Designing a small binder for a VOC domain protein

The surface our binder covers on this VOC domain-containing protein is a stretch of beta strands and the loops around them. It mixes valines, prolines and methionines with a tyrosine and several charged side chains. The binder is a 68-residue miniprotein made of strands and a helix.

The target sequence is: MNRPIHFEIPAEKPERAMRFYEKVFGWKFERWGGPMEYWTINTGTSEPGINGGLMTRRDPAQPCVNTMDVADLDATVGIVEGAGGQCVVPKMPIPGIGWLAYFKDTEGHIFGAMQADPAAK

The starting binder is: MKIVRDLFNPKTRVRLDVTRNPDDPDSFIAYAYVYDDDDEDEDSGLSFPPGFFEDEETLEEFLARFRQ

The two are predicted to dock like this:
């Protein structure tokens, strides 16, 4: 809990980016079944590591984002804001998976936090 | 793409554009952009992965949080 569990890579050309990471690191990609152009990234199963996602970049400024696993996302919002950060996208559902929000840290960097909740809608 | 909601939070500097999902018009996709400069145009903002909302009720719950 409170550790990076997910990373997101925006890509101008998703197929090119996926071939690159498959070639360099052996990552596996699967098209996620939602309405967005999004692929899950499996980076391995037998050693410590994290999995991620890749999506079509809508905007050249769209950053790579690390996402932390949290027990209580509403409490996390308060803690982040009390520590000098800012919640920039409030919690939103990922149906069947959990709640996700985005924040800006004291340095201006974007990060996510997700509370697992199979009942999220 | 037709925008059905257009919001800006001046505290966070986030603009939110909401469209209907073209594959399921009962659901919505929200695109979020954050801007560091009050005078910047839309093309210079940092963007985020889009959000997805299955129906208007879940969208409106999110928008209520966004306005705070």
């Amino acid at each position: 809990m409170n550790r990076p569990i997910h990373f997101e890579i925006p890509a101008e050309k998703p197929e090119r980016a996926m071939r690159f990471y498959e070639k360099v690191f052996g990552w596996k990609f699967e098209r996620w079944g939602g309405p967005m152009e999004y692929w899950t990234i499996n980076t391995g199963t037998s050693e410590p590591g994290i999995n991620g996602g890749l999506m079509t970049r809508r905007d050249p400024a769209q950053p790579c984002v690390n996402t932390m696993d949290v027990a209580d996302l509403d409490a996390t919002v308060g803690i982040v804001e009390g520590a000098g950060g800012q919640c920039v996208v409030p919690k939103m559902p990922i149906p069947g998976i959990g709640w996700l929000a985005y924040f800006k840290d004291t340095e201006g960097h974007i990060f996510g936090a997700m509370q697992a909740d199979p009942a999220a809608k | 793409m037709k925008i059905v909601r257009d919001l800006f939070n001046p505290k966070t500097r986030v603009r939110l554009d909401v469209t209907r999902n073209p594959d399921d018009p009962d659901s919505f996709i929200a695109y979020a952009y954050v801007y560091d400069d009050d005078d910047e145009d839309e093309d210079s903002g940092l963007s985020f992965p889009p959000g997805f909302f299955e129906d208007e009720e879940t969208l409106e719950e999110f928008l209520a949080r966004f306005r705070q």

None of these binders has been made or tested, so every structure and outcome here is a prediction. Each design changes the parent sequence, meaning the best binder so far, and is compared with it.

Will changing Arg13 to Tyr let the binder engage the target more strongly? No, less strongly, the prediction says. Arg13 sits in the binder's second strand and has no steady contact with the target, yet with tyrosine there the binder cannot be placed with confidence. The contacts don't explain why, and we keep arginine.

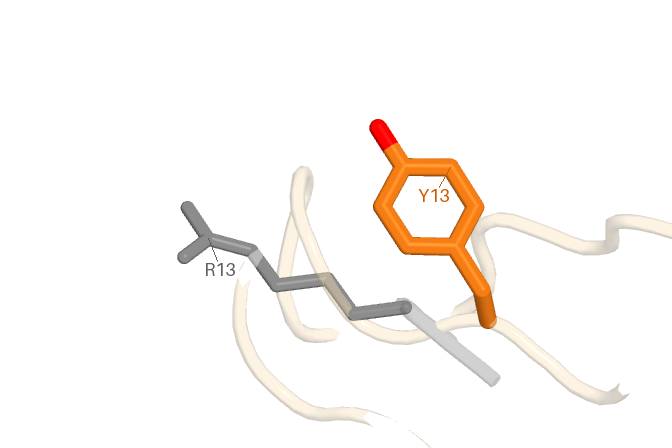
Arg13 to Tyr, with the old side chain in gray and the new in orange; target residues, blue in these close-ups, are too distant to be drawn here. These views use one predicted model apiece and draw its polar contacts as dashes; the text follows the consensus of the predictions, so the two can differ.

Is Tyr33 to Phe an upgrade or a downgrade for predicted binding? Neither, it's a sideways move. Both rings, on the binder's third strand, only graze the target's Asp59. The hydroxyl seems to add little here, and the parent sequence stands.

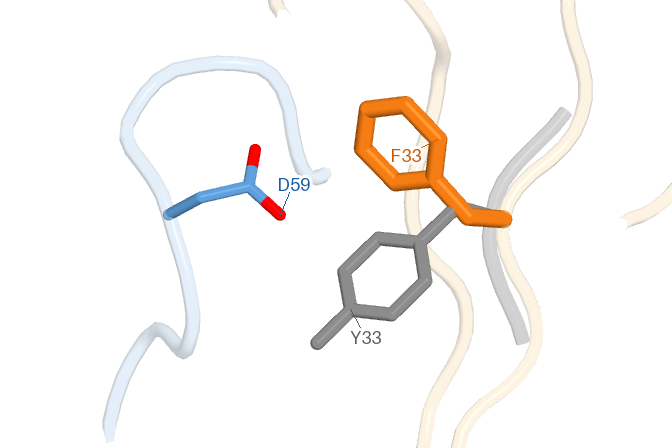
Tyr33 to Phe beside the target's Asp59.

Will the target be bound less tightly after Arg65 to Glu? Yes, less tightly in the model. From the binder's helix, arginine rests against the target's Pro90 and Lys91 and hydrogen bonds to the Lys91 backbone. Glutamate just brushes Pro90, and the binder's Thr12 also loses the target's Gln86. Being shorter and unable to donate that hydrogen bond, glutamate is probably a poor substitute, so arginine stays.

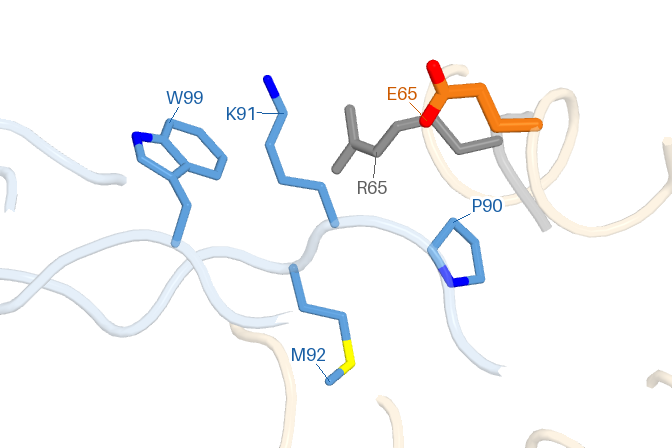
Arg65 to Glu with the target's Pro90, Lys91, Met92 and Trp99.

Is binding gained or reduced with Phe52 to Arg and Phe62 to Leu together? The prediction is that it's reduced. In the parent, Phe52 on the fifth strand touches the target's Pro35 and Pro95, while Phe62 on the helix covers the target's Val89, Pro90 and Met92. With both rings gone, no reliable complex emerges. Lost nonpolar packing is a plausible cause, but we can't tell which change matters, and neither is kept.

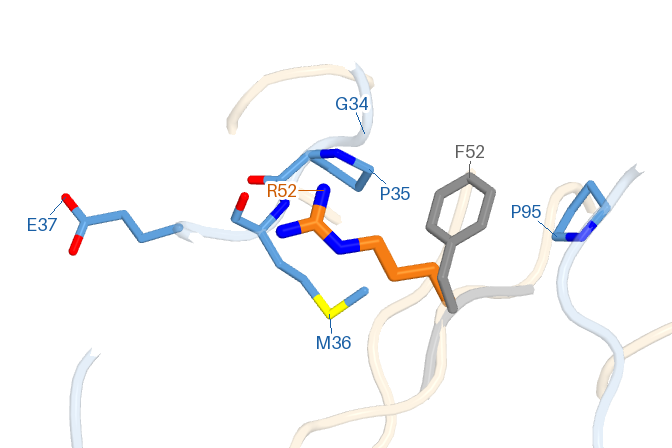
Phe52 to Arg, laid onto the parent's pose, near the target's Pro35, Met36 and Pro95.

Will Val14 to Thr plus Gly51 to His let the binder engage the target more strongly? Yes, the predicted binding is stronger. On the second strand, threonine trades valine's packing against the target's Val88 for a hydrogen bond to that residue's backbone. On the fifth, glycine hardly reaches the target's Met92, whereas histidine lies against it and hydrogen bonds to the backbone of the target's Pro93. The binder's Val34 also picks up Val88. Both new side chains can pair with exposed backbone, which may explain the gain, though they share the credit. This becomes the parent sequence.

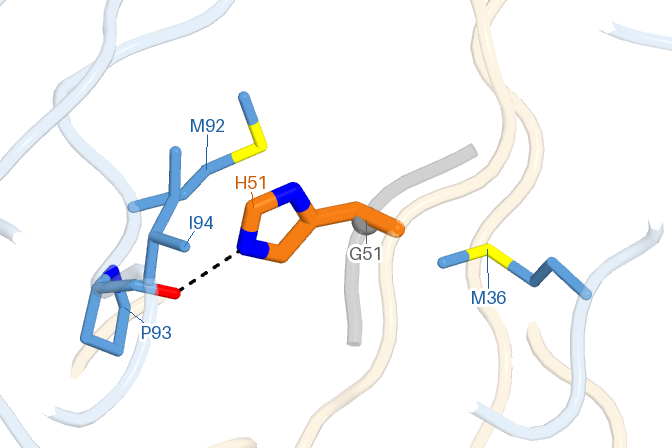
Gly51 to His with the target's Met36, Met92, Pro93 and Ile94.

Is Leu46 to Ser an upgrade or a downgrade? An upgrade in predicted binding. Leucine, on the fourth strand, leans on the target's Ile110, while serine settles against the target's Pro63. The backbone of the binder's Tyr35 gains a hydrogen bond to the target's Lys104, although the binder's Thr14 and Tyr33 lose theirs to the target's Val88 and Arg58. A smaller side chain may let this strand sit more comfortably. Serine is carried forward.

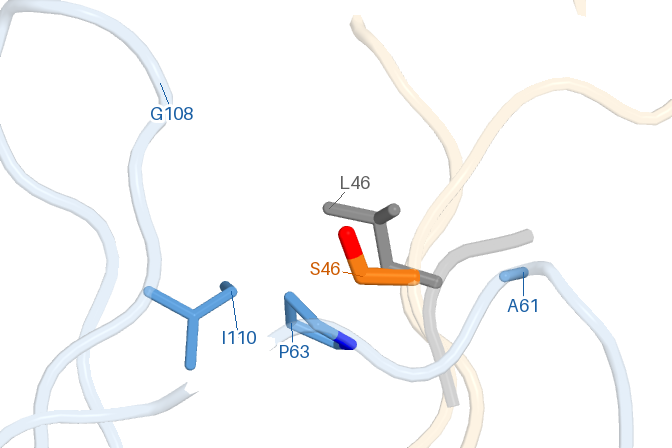
Leu46 to Ser among the target's Ala61, Pro63, Gly108 and Ile110.

Will the target be held less tightly after Thr58 to Tyr? Yes, the model expects a looser hold. Threonine, in the helix, touches the target's Pro93, but tyrosine reaches to the target's Lys121 instead. The binder's Phe53 loses Pro93 too, while its Asn21 gains the target's Pro35. The bulky ring seems to disturb the fit around Pro93, so we leave it behind.

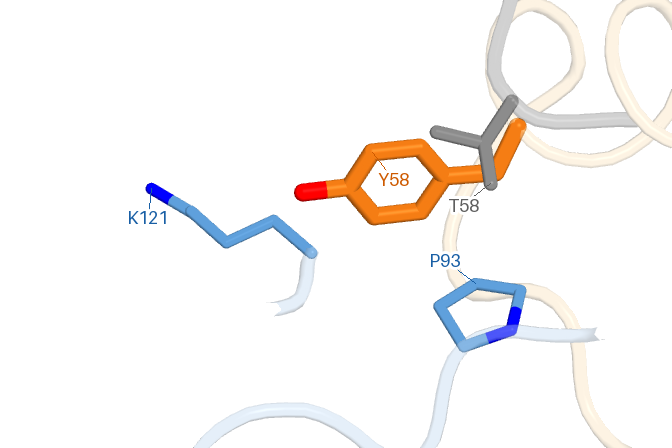
Thr58 to Tyr with the target's Pro93 and Lys121.

Is predicted binding gained or reduced with Phe52 to Glu? Neither, it's about unchanged. The ring now contacts the target's Pro35 and Met36, and glutamate keeps only Met36. The binder's Asn21, Pro22 and Ile29 take up Pro35, perhaps compensating, while its Val34 loses the target's Val88. A ring looks optional here, but the parent sequence stays as it is.

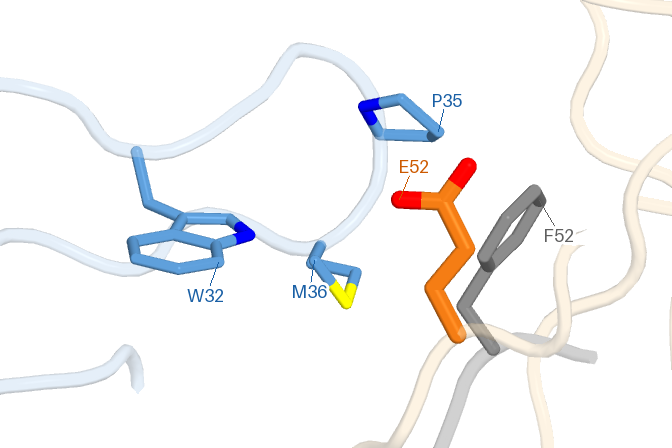
Phe52 to Glu near the target's Trp32, Pro35 and Met36.

Will Phe48 to Leu let the binder engage the target more strongly? Yes, more strongly in the model. This loop residue sits against a nonpolar patch formed by the target's Val88, Val89, Tyr102 and Ile110, and leucine keeps all but Val88. Elsewhere, the binder's Asn21 and Ile29 meet the target's Pro35, with Ile29 also reaching the target's Met36. The smaller, still greasy side chain may seat the whole binder better. Leucine joins the parent sequence.

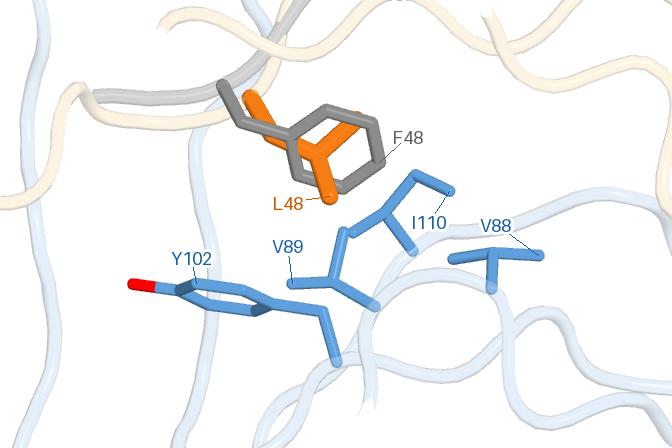
Phe48 to Leu against the target's Val88, Val89, Tyr102 and Ile110.

Is Val34 to Leu an upgrade or a downgrade? A predicted downgrade. Valine, on the third strand, touches the target's Val88 and Lys104, and leucine swaps Lys104 for the target's Ile110. The salt bridge from the binder's Asp37 to Lys104 disappears, and other contacts are both gained and lost. The longer side chain may crowd this spot, and valine suits a strand better anyway, so it stays.

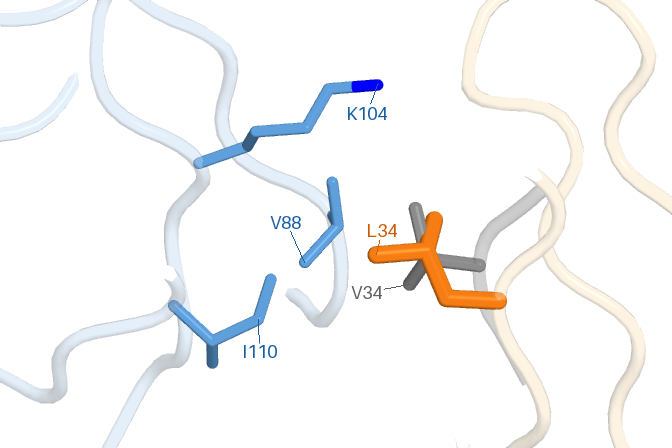
Val34 to Leu with the target's Val88, Lys104 and Ile110.

Will the target be bound less tightly after Ser47 to Ala? No, about as tightly, by prediction. Serine, on the fourth strand, hydrogen bonds to the target's Asp59, pairs backbone to backbone with its Ala61 and touches its Gln62. Alanine replaces the Asp59 bond with simple packing and keeps the rest. The hydroxyl appears dispensable, but with nothing gained the parent keeps serine.

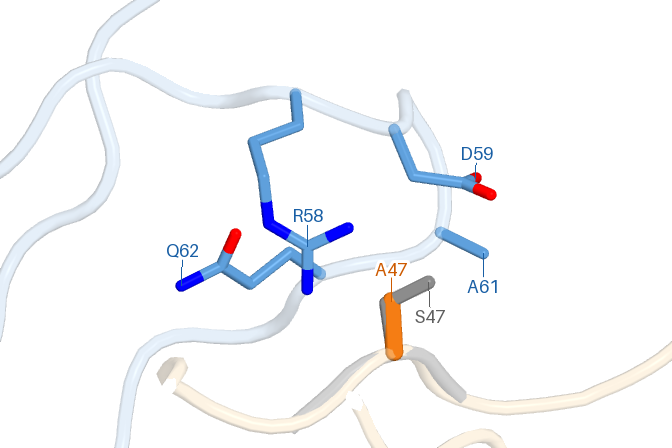
Ser47 to Ala beside the target's Arg58, Asp59, Ala61 and Gln62.

Is binding gained or reduced with Phe66 to Tyr? Reduced, according to the model. Either ring on the helix rests on the target's Pro90, so the direct contact doesn't explain it. Among several shifts further away, the binder's Leu48 loses the target's Val89. The added hydroxyl may nudge the binder out of position, and we stay with phenylalanine.

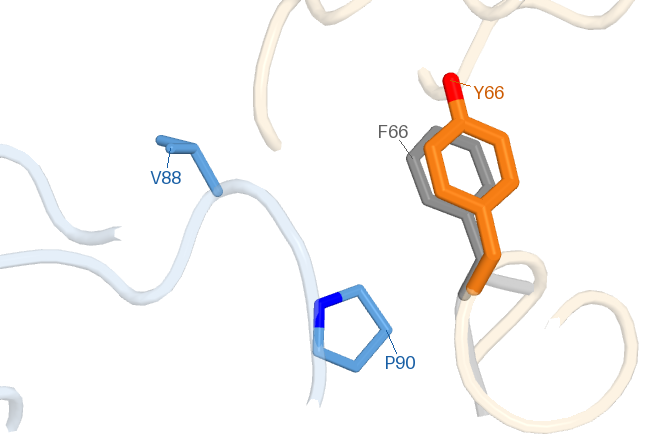
Phe66 to Tyr near the target's Val88 and Pro90.

Will Thr14 to Val plus Ser47 to Ala let the binder engage the target more strongly? No, predicted binding is weaker. Threonine only skims the target's Val88 in this parent, and valine packs against it. Alanine touches the target's Arg58 and Gln62 and bonds through its backbone to the target's Asp59, but the Ala61 pairing goes. The binder's Leu48 again loses the target's Val89. Since alanine alone was neutral, suspicion falls on valine or the combination. Neither change is kept.

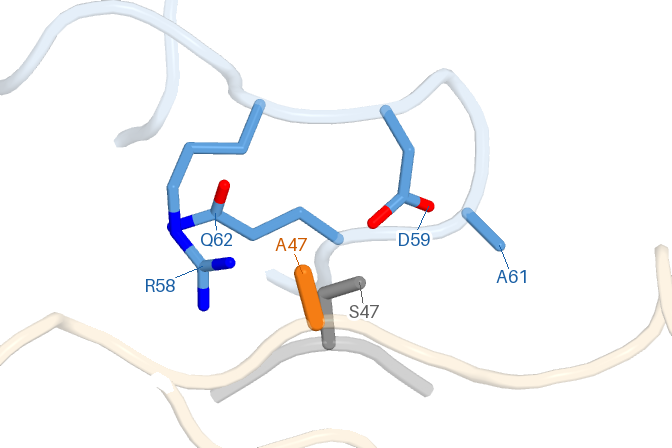
Ser47 to Ala, from the design with Thr14 to Val, beside the target's Arg58, Asp59, Ala61 and Gln62.

Is Val34 to Leu together with Leu48 to Met an upgrade or a downgrade? A large downgrade in predicted binding. Leu34 again trades the target's Lys104 for its Ile110, while methionine keeps the target's Tyr102 and Ile110 but misses its Val89. The drop is larger than with Leu34 alone, suggesting that, at least in this pairing, flexible methionine fills the patch less well than branched leucine. The parent sequence stands.

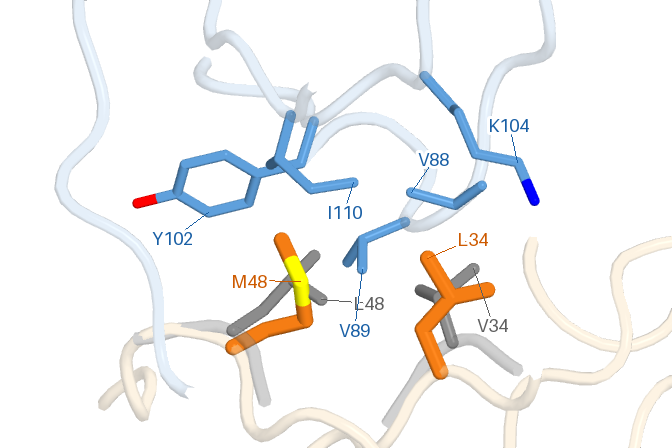
Val34 to Leu and Leu48 to Met with the target's Val88, Val89, Tyr102, Lys104 and Ile110.

Will the target be bound less tightly after Arg5 to Gly and Ser47 to Ala? Yes, less tightly in the model. Position 5, in the first strand, has no steady target contact either way. Alanine keeps only the target's Gln62, and the binder's Leu48 slips off the target's Val89. Alanine was tolerated alone, so glycine may be loosening the binder's own sheet, though it wasn't tried separately. We drop both changes.

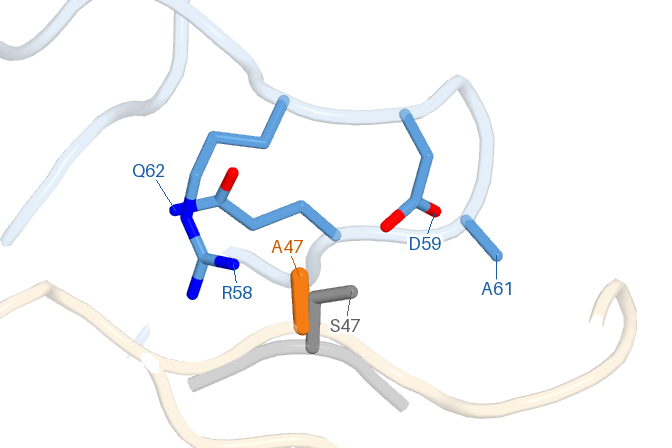
Ser47 to Ala, from the design with Arg5 to Gly, beside the target's Arg58, Asp59, Ala61 and Gln62.

Is predicted binding gained or reduced with Phe62 to Ile? Sharply reduced. Phenylalanine spans the target's Val89, Pro90 and Met92. Isoleucine keeps Met92 and picks up the target's Pro93, but gives up Val89 and Pro90, and contacts shift around the binder's fourth strand. A broad ring probably covers this surface in a way a smaller aliphatic side chain cannot, which also fits the earlier design containing Leu62. Phenylalanine stays.

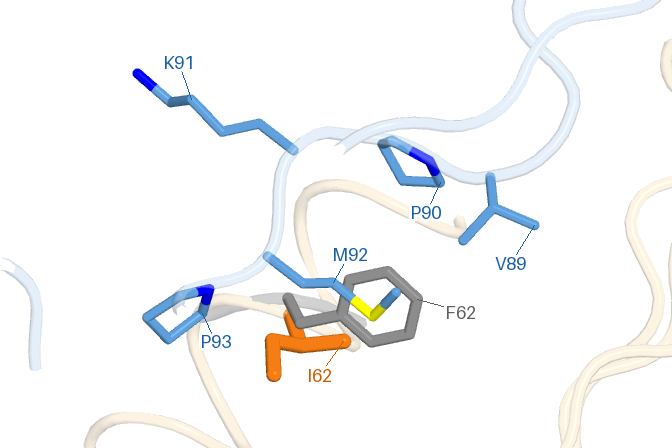
Phe62 to Ile along the target's Val89, Pro90, Lys91, Met92 and Pro93.

Will Asp39 to Glu let the binder engage the target more strongly? No, about as strongly, the model says. Neither acid in this loop contacts the target steadily. The binder's Asp37 loses its salt bridge to the target's Lys104, and its Ser47 trades the target's Ala61 for a backbone bond to Asp59. With no net cost, those lost contacts look replaceable. The parent sequence is unchanged.

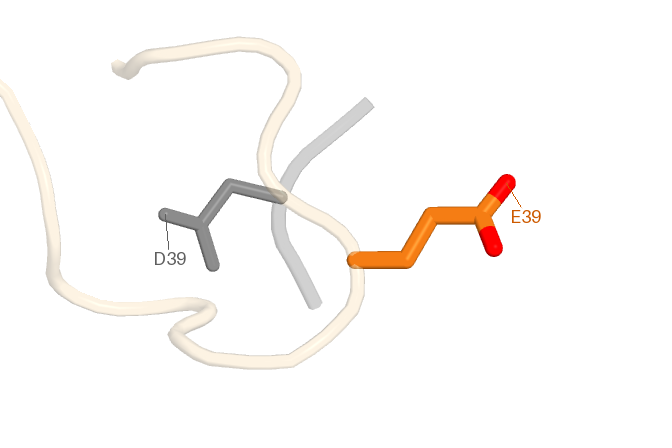
Asp39 to Glu, with no target residue close enough to be drawn.

Is Ser47 to Glu an upgrade or a downgrade? A downgrade in predicted binding. Glutamate forms a salt bridge with the target's Arg58, hydrogen bonds to the backbone of its Asp59 and still touches its Gln62. But the backbone pairing with the target's Ala61 goes, as does the contact between the binder's Leu48 and the target's Val89. Accommodating the longer side chain may pull its neighbor out of place, so serine stays.

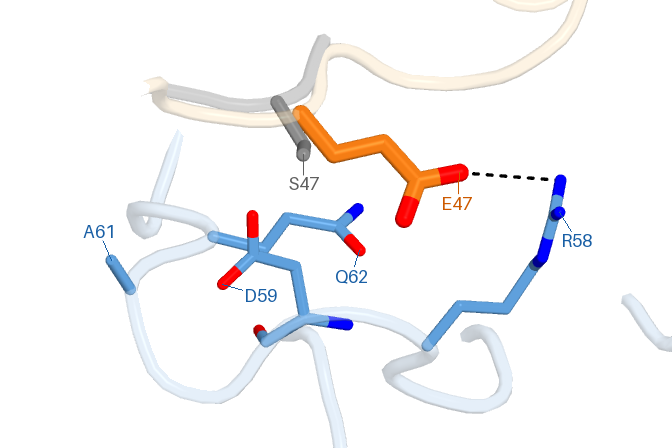
Ser47 to Glu beside the target's Arg58, Asp59, Ala61 and Gln62.

The best design overall carries Val14 to Thr, Gly51 to His, Leu46 to Ser and Phe48 to Leu. It has a confidently modelled interface and is predicted to bind far better than the starting binder.

Its sequence is: MKIVRDLFNPKTRTRLDVTRNPDDPDSFIAYAYVYDDDDEDEDSGSSLPPHFFEDEETLEEFLARFRQ

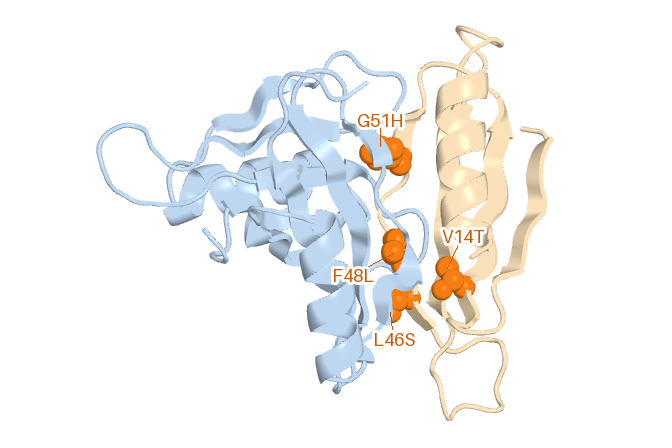
The whole final complex, with the target in pale blue, the binder in pale orange and the side chains that differ from the start as orange spheres.

What the predictions favor is a close nonpolar fit along the target's Val88 to Pro93, backed by hydrogen bonds to its exposed backbone. On the binder, that means leucine at 48 against the target's Val89, Tyr102 and Ile110, and phenylalanines at 62 and 66 over the target's Pro90. It also means Arg65 reaching the target's Lys91 backbone, and His51, which arrived together with Thr14, reaching the Pro93 backbone. Around this core, the predictions prefer compact side chains on the binder: valine at 34, serine at 46, serine or alanine at 47 and threonine at 58.

The binder's positions 33, 39 and 52 tolerate some variation, though lying outside the interface is no guarantee, as Arg13 shows. The predictions argue against adding bulk at the compact positions, removing the ring at 62, adding a hydroxyl at 66 or reversing the charge at 65. Even a new salt bridge is a poor trade when it comes with position 48 losing touch with the target's Val89.